Nanobody mutations against ureidoglycolate lyase

The nanobody covered a patch of ureidoglycolate lyase from Pseudomonadota formed by a short strand near the C-terminus of the sequence, the loops on either side of it, and a neighbouring pair of glutamates. This surface mixed small nonpolar side chains with acidic groups, a histidine and backbone available for hydrogen bonding.

Target sequence: MTTVLATTPASGGTPVLHRLSIQPLTAEAFARFGDVIESAGHAPIQINHGMTERYHALAQVDTGGAEGHALINLFHALPYELPLRLEEMERHPLGSQAFVPLQETPFIVVVAAAGESVQPCDLQAFVTNGRQGVNYHRGIWHHSLIALQASARFIVVDRGGPGHNCDVVAIGDGCGVLLELPDAG

Starting nanobody: QVQLQESGGGLVQPGGSLRLSCAASGFTFLIKAMGWFRQAPGKEREFVAASARKTGITNYADSVKGRFTISTDNAKNTVYLQMNSLNSGDTAVYYCAADLGHYGTSSDLDDYGYWGQGTQVTVSS

Modelled complex:
């Protein structure tokens, strides 16, 4: 949810600084942007003579066409402090991008539906419960990884291959948004 | 969201010098690196040089090291390519490129999201 906060301009009038509130991540709320990767709420398949529970097909890696292939990467992230000013969003037009934490570590996901531009009112922000990953579908606008804890580490699965695969746009006409925790209730 | 305009191309004799400029406009705060590529007739576009905006780190193709120098004027959102000791192999259309996606000074043209229209450099006696 995005709210509006005015700031003082250098000249001309009062610019508007939009506020973006963070909600808990759920598969239902995230469905139009991607997949939530978690075992909670899913029935596993018993395999290996009962020794292993498989949580099948929580996400599908999209590598586009025949010239794309999946990459497995490690990200070691430094934490952010809130409130955080966000100025840009990125997307991967040629494939999906999944982030899976290697330890219990909450992180923030900021997304907007596919399109040519991103306005502040298009944004939604979620915080994971620390045991959830996400898979951004192809072309979904998202902010780069926003980790909240020191030593946060992730497996990141995305597409390799020819072609330009990282578009970046300013939020609004450069006005950005202020990402903040919701009011304490 | 970003536009790039090259200038400074022309005709030069072997051994001569030429300086290219590329001015960026639009949402220039998105730019993480700027660079130069070139394309000779019948050949693929190839990397020449790049400079990271915040760090000033540079990368050069082996064929131009020691002869070409990339530099920036961040106040003008402009990158320059000083080309010295030019030879016939340097004849090409030179394109300015901008990387907004945090790739640094990549030599891979696929990492650059925005491109200028190009400026012709011709080295002939």
């Amino acid at each position: 949810m995005t709210t509006v906060l005015a700031t003082t301009p250098a000249s001309g009038g009062t610019p508007v600084l939009h506020r973006l509130s963070i909600q808990p991540l759920t598969a239902e709320a995230f469905a139009r942007f991607g997949d939530v990767i978690e075992s909670a709420g899913h029935a596993p398949i018993q395999i290996n003579h009962g020794m292993t529970e498989r949580y099948h097909a929580l996400a599908q890696v999209d590598t586009g066409g025949a010239e794309g292939h999946a990459l497995i990467n490690l990200f070691h992230a430094l934490p952010y402090e809130l409130p955080l000013r966000l100025e840009e969003m990125e997307r991967h037009p040629l494939g999906s991008q999944a982030f899976v934490p290697l330890q219990e570590t909450p992180f923030i996901v900021v997304v907007a539906a596919a399109g040519e531009s991103v306005q502040p009112c298009d944004l939604q922000a979620f915080v994971t419960n620390g045991r959830q990953g996400v898979n951004y579908h192809r072309g979904i606008w998202h902010h780069s990884l926003i980790a909240l804890q020191a030593s946060a580490r992730f497996i990141v699965v995305d597409r390799g291959g020819p072609g330009h695969n990282c578009d970046v746009v300013a939020i609004g006409d450069g006005c950005g948004v202020l990402l903040e925790l919701p009011d304490a209730g | 969201q970003v536009q790039l305009q090259e200038s400074g191309g022309g005709l030069v004799q072997p051994g001569g010098s030429l300086r290219l400029s590329c001015a960026a406009s639009g949402f220039t705060f998105l730019i993480k690196a700027m660079g130069w590529f070139r394309q000779a007739p019948g050949k693929e576009r190839e990397f020449v040089a790049a400079s990271a905006r915040k760090t000033g780190i540079t990368n050069y193709a082996d064929s131009v090291k020691g002869r070409f120098t990339i530099s920036t004027d961040n106040a003008k959102n402009t990158v320059y390519l000083q080309m010295n000791s030019l030879n016939s192999g340097d004849t090409a259309v030179y394109y300015c490129a901008a990387d907004l996606g945090h790739y640094g000074t990549s030599s891979d043209l696929d990492d650059y999201g925005y491109w200028g229209q190009g400026t012709q450099v011709t080295v002939s006696s």

All structures and outcomes here were computed, so each statement about binding is a prediction from a modelled interface and not a measurement. Residues are numbered sequentially along each chain, without an antibody numbering scheme.

In the starting model, the binder's CDR1 lay over the strand and the loop after it. Its Phe27 rested on target Ala170 and Asp173, Phe29 on Glu87, Ala170 and Gly174, and Leu30 on Glu88, Val169 and Ala170, while Lys32 formed a salt bridge with Glu88. From CDR3, Leu100 met target Val168, Tyr103 met Cys166, and Asp110 hydrogen-bonded to the loop at Gly163 and His164. Framework Gln1 touched target Val169. Each step made a mutation in the nanobody and was compared with the working design, the best one up to that point.

1. F29S was predicted to be damaging. The CDR1 phenylalanine had lain against target Glu87, Ala170 and Gly174, and with serine the complex could not be modelled with confidence. Alanine and glycine leave room for a ring to approach closely, and a short, polar serine probably could not cover the same surface. The starting sequence remained the working design.

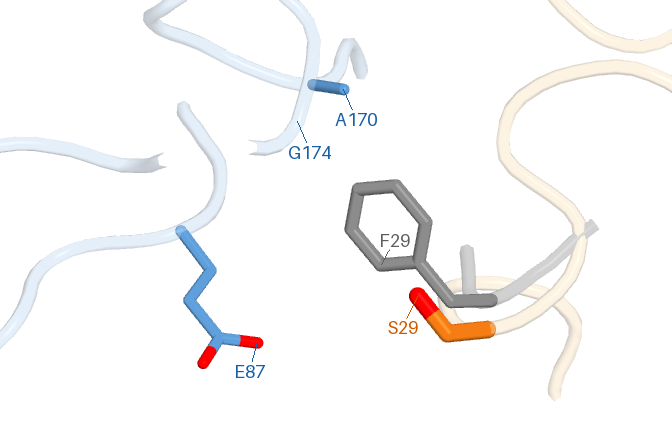
F29S beside target Glu87, Ala170 and Gly174, with the old side chain in gray, the new one in orange and target residues in blue. These views use one predicted model apiece and draw its polar contacts as dashes; the discussion ignores those that don't recur across predictions.

2. With G113N, the modelled interface improved. The CDR3 glycine had only grazed target His164, whereas asparagine lay against that histidine and hydrogen-bonded both to it and to the backbone of Cys166. An amide can donate and accept hydrogen bonds, which suits a loop offering a polar ring and free backbone groups. These bonds apparently outweighed the loss of binder Tyr103's contact with Cys166. G113N entered the working design.

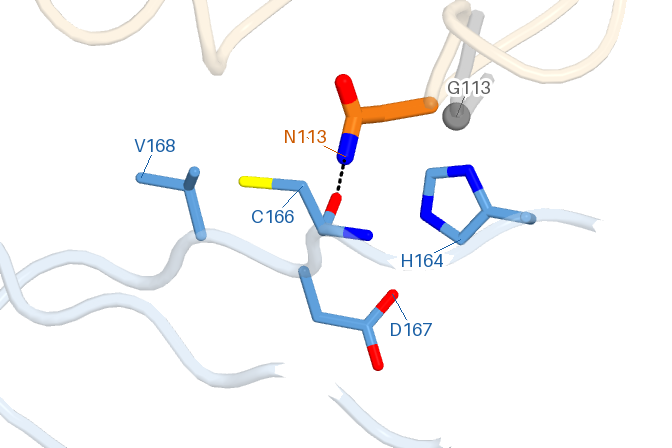
G113N with target His164, Cys166, Asp167 and Val168.

3. D99N was predicted to be advantageous. Neither residue at this CDR3 position kept a consistent contact with the target, and binder Asn113 lost its packing against His164, so the contacts did not explain the gain. Removing a negative charge may have helped near an acidic surface, or the loop may have settled differently. The mutation was carried forward alongside G113N.

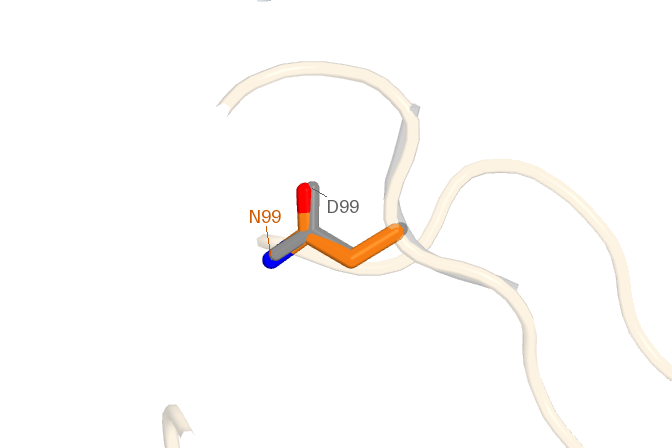
D99N, with no target residue close enough to be drawn.

4. Predicted affinity was far lower after Y112L. The CDR3 tyrosine had only brushed target His164, yet the leucine variant gave no reliable binding arrangement. So light a contact hardly accounted for the loss. The flat ring may instead have supported CDR3 in a way that a branched side chain could not. Tyr112 was retained.

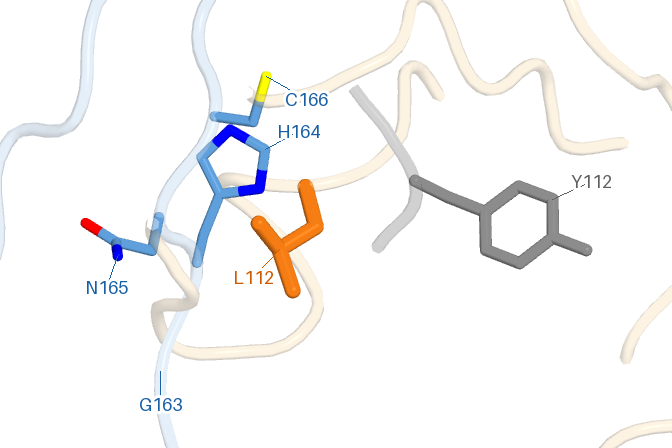
Y112L laid onto the earlier design's pose, with target Gly163, His164, Asn165 and Cys166.

5. F29T was predicted to destabilize the complex severely. In the working design, the phenylalanine lay against target Glu87 and Gly174, while threonine made no lasting contact. Although threonine has a methyl group that serine lacks, it was probably still too short and too polar to replace the ring. The mutation was dropped.

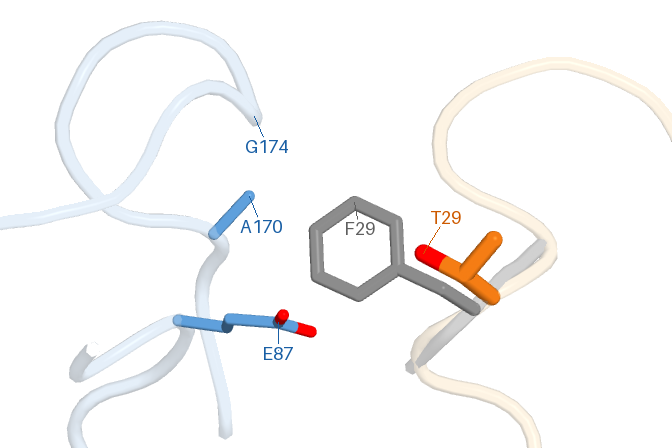
F29T with target Glu87, Ala170 and Gly174.

6. Y112F was predicted to be tolerated, with essentially no change. Phenylalanine skimmed target His164 just as tyrosine had, and binder Phe27 picked up a contact with Gly174. Set beside step 4, this suggested that the aromatic ring mattered at position 112 and the hydroxyl was dispensable. With no clear gain, the working design kept tyrosine.

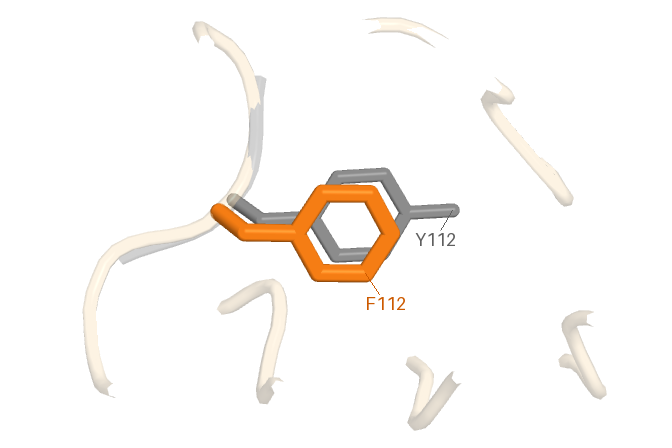
Y112F, with no target residue close enough to be drawn.

7. The modelled interface deteriorated sharply with K32D. The CDR1 lysine had formed a salt bridge with target Glu88, and aspartate had no persistent partner on the target. The swap shortened the side chain and reversed its charge, so it probably replaced attraction with repulsion near Glu88 and the adjacent Glu87. Lys32 stayed.

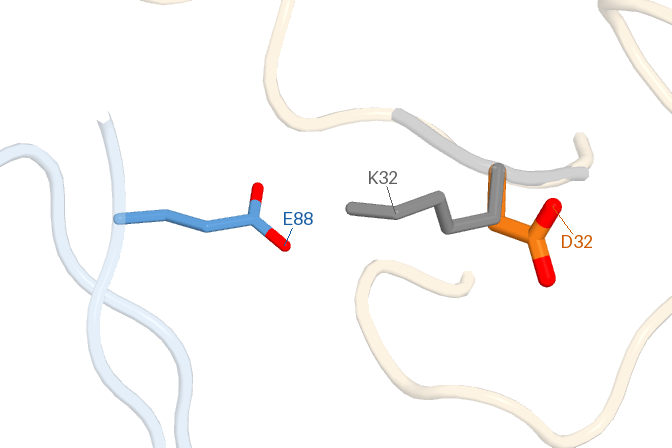
K32D with target Glu88.

8. L30S was predicted to be highly damaging. The CDR1 leucine had bridged target Glu88, Val169 and Ala170, and the serine variant could not be placed dependably on the target. Leucine can cover small hydrophobic side chains and the carbon stem of a glutamate together. Serine would likely have left a gap in the middle of that packing, and it was not adopted.

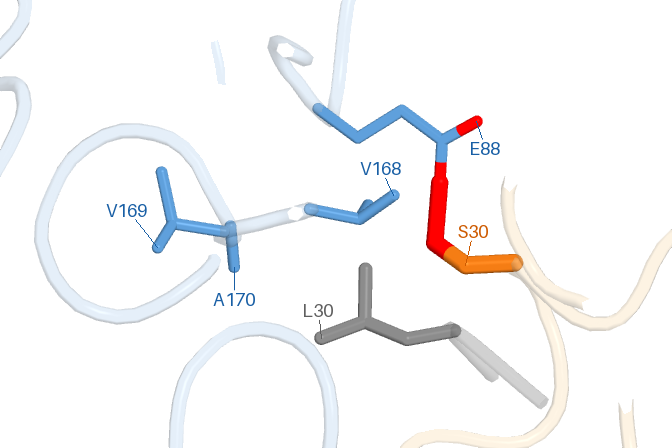
L30S with target Glu88, Val168, Val169 and Ala170.

9. After F29H, predicted affinity was much lower. Histidine formed a hydrogen bond to target Glu87, but the phenylalanine's packing against Glu87 and Gly174 was gone, and binder Leu30 lost contact with Val169. A hydrogen bond at an exposed site competes with water, and this one apparently did not repay the loss of nonpolar contact. A ring alone was not enough, and Phe29 remained.

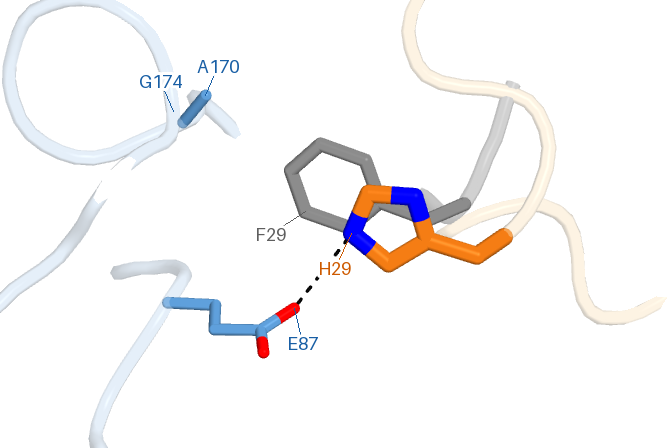
F29H with target Glu87, Ala170 and Gly174.

10. L100R was predicted to destabilize the complex greatly. The CDR3 leucine had rested on target Val168, and no trustworthy model of the complex emerged with arginine. A positive charge might seem attractive with target Asp167 nearby, but the actual partner was a valine, which probably suited a compact hydrocarbon better than a long, charged side chain. The working design was unchanged.

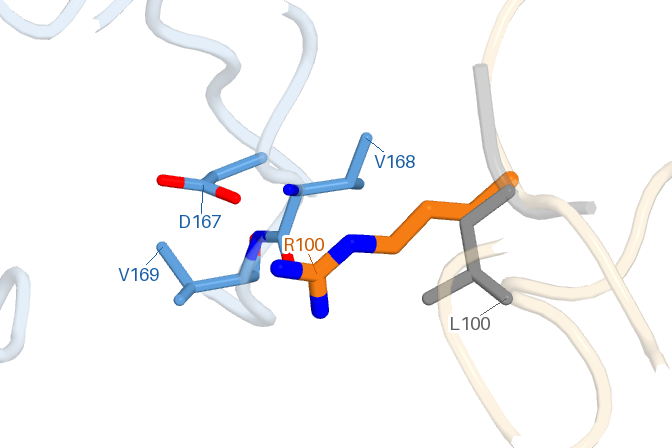
L100R laid onto the earlier design's pose, with target Asp167, Val168 and Val169.

11. Y114N raised the predicted affinity. Neither tyrosine nor asparagine at this position at the end of CDR3 engaged the target consistently, so the contacts offered no explanation. An indirect effect on the loop, perhaps on the adjacent Asn113, was possible but not shown. The working design now carried G113N+D99N+Y114N.

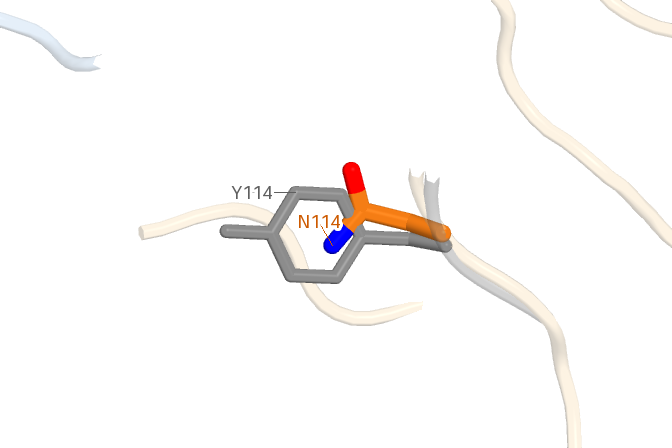
Y114N, with no target residue close enough to be drawn.

12. N113T made the modelled interface deteriorate markedly. In the working design, the asparagine both lay against target His164 and hydrogen-bonded to it and to the Cys166 backbone. Threonine kept the packing but lost the hydrogen bonds. Its hydroxyl sits closer to the main chain than asparagine's amide and probably could not reach the same partners. Asn113 was kept.

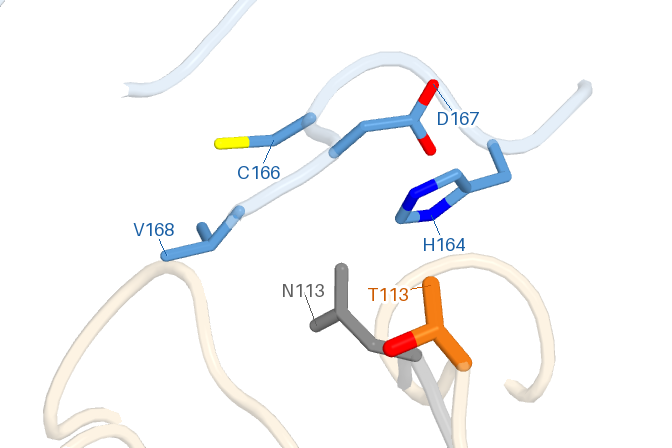
N113T with target His164, Cys166, Asp167 and Val168.

13. N113G, a return to the original residue, was predicted to be damaging. The hydrogen bonds to target His164 and the Cys166 backbone disappeared, leaving only a faint touch on the histidine. This mirrored step 2 and indicated that the asparagine still contributed with D99N+Y114N present. The reversion was discarded.

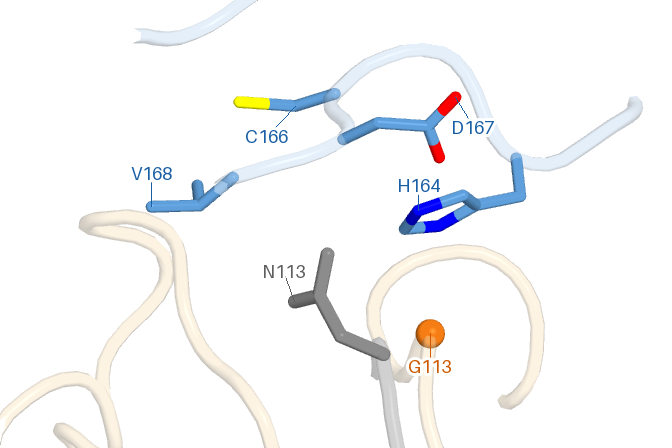
N113G with target His164, Cys166, Asp167 and Val168.

14. Predicted affinity was lower with F29W. The phenylalanine in this working design touched target Glu87, Ala170 and Gly174, whereas tryptophan held on to Ala170 and Gly174 but lost Glu87. The larger ring system presumably had to sit differently. Together with serine, threonine and histidine, it suggested a site matched to both the size and the nonpolar character of phenylalanine, which was retained.

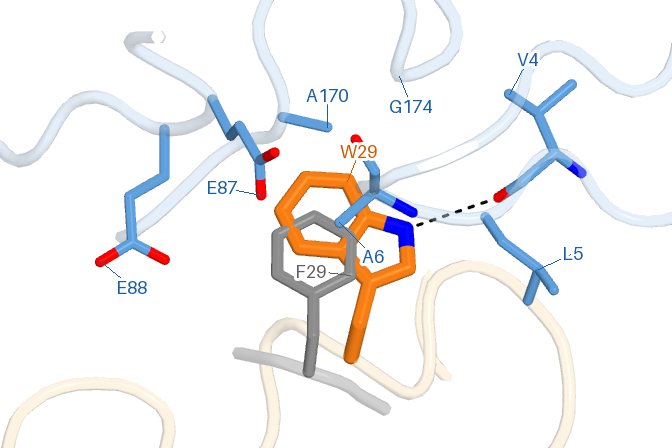
F29W with target Val4, Leu5, Ala6, Glu87, Glu88, Ala170 and Gly174.

15. G101W was predicted to be severely damaging. The CDR3 glycine had made only glancing contact with target Cys166 and Val168, and with tryptophan the binder's placement became uncertain. There may have been no room for a bulky ring, or the loop may have needed a backbone shape that glycine adopts easily. The mutation was not kept.

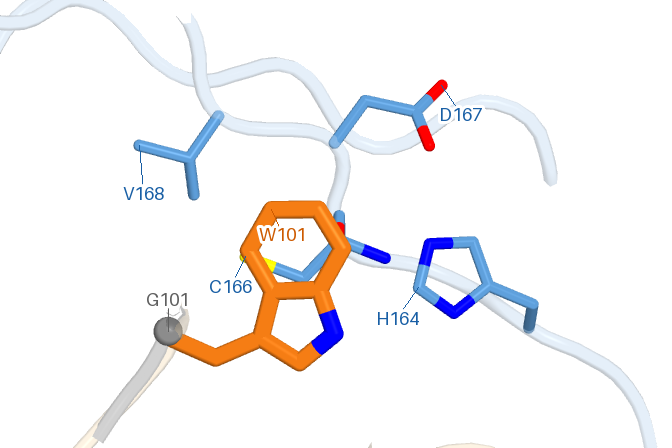
G101W laid onto the earlier design's pose, with target His164, Cys166, Asp167 and Val168.

The best design overall was the one reached in step 11, G113N+D99N+Y114N. Its predicted affinity was far higher than that of the starting nanobody, and its interface was modelled with confidence.

Final nanobody: QVQLQESGGGLVQPGGSLRLSCAASGFTFLIKAMGWFRQAPGKEREFVAASARKTGITNYADSVKGRFTISTDNAKNTVYLQMNSLNSGDTAVYYCAANLGHYGTSSDLDDYNNWGQGTQVTVSS

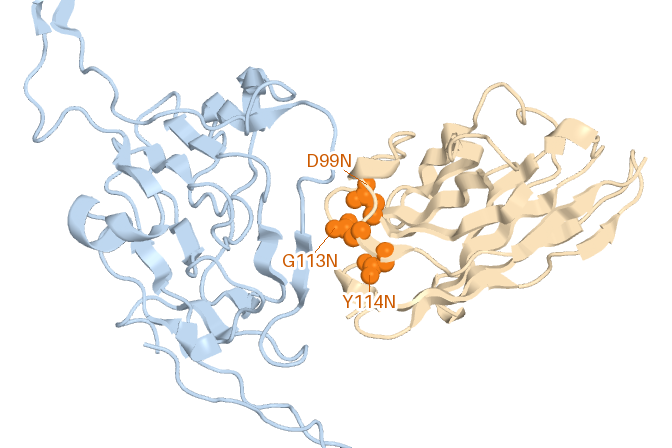
The whole final complex, with the target in pale blue, the binder in pale orange and the side chains that differ from the start as orange spheres.

Against this target, the predictions favored nonpolar cover over the strand, with specific polar partners on either side. The cover came from binder Phe29 on target Glu87, Ala170 and Gly174, Leu30 on Glu88, Val169 and Ala170, and Leu100 on Val168. On one side, the models favored a long, positive side chain at binder position 32, where lysine paired with target Glu88. On the other, they favored an amide at position 113, able to hydrogen-bond to target His164 and the Cys166 backbone. Binder Phe27, over Ala170, Asp173 and Gly174, and Asp110, bonded to the Gly163–His164 loop, also formed part of the final interface, although neither was varied.

Among binder positions with little or no direct contact, the predictions favored an aromatic ring at 112, glycine over tryptophan at 101, and asparagine at 99 and 114, for reasons the contacts did not reveal. They argued against small or polar replacements at 29 and 30, extra bulk at 29 or 101, a negative charge at 32, arginine at 100, and side chains at 113 that give up the hydrogen bonds to the target loop.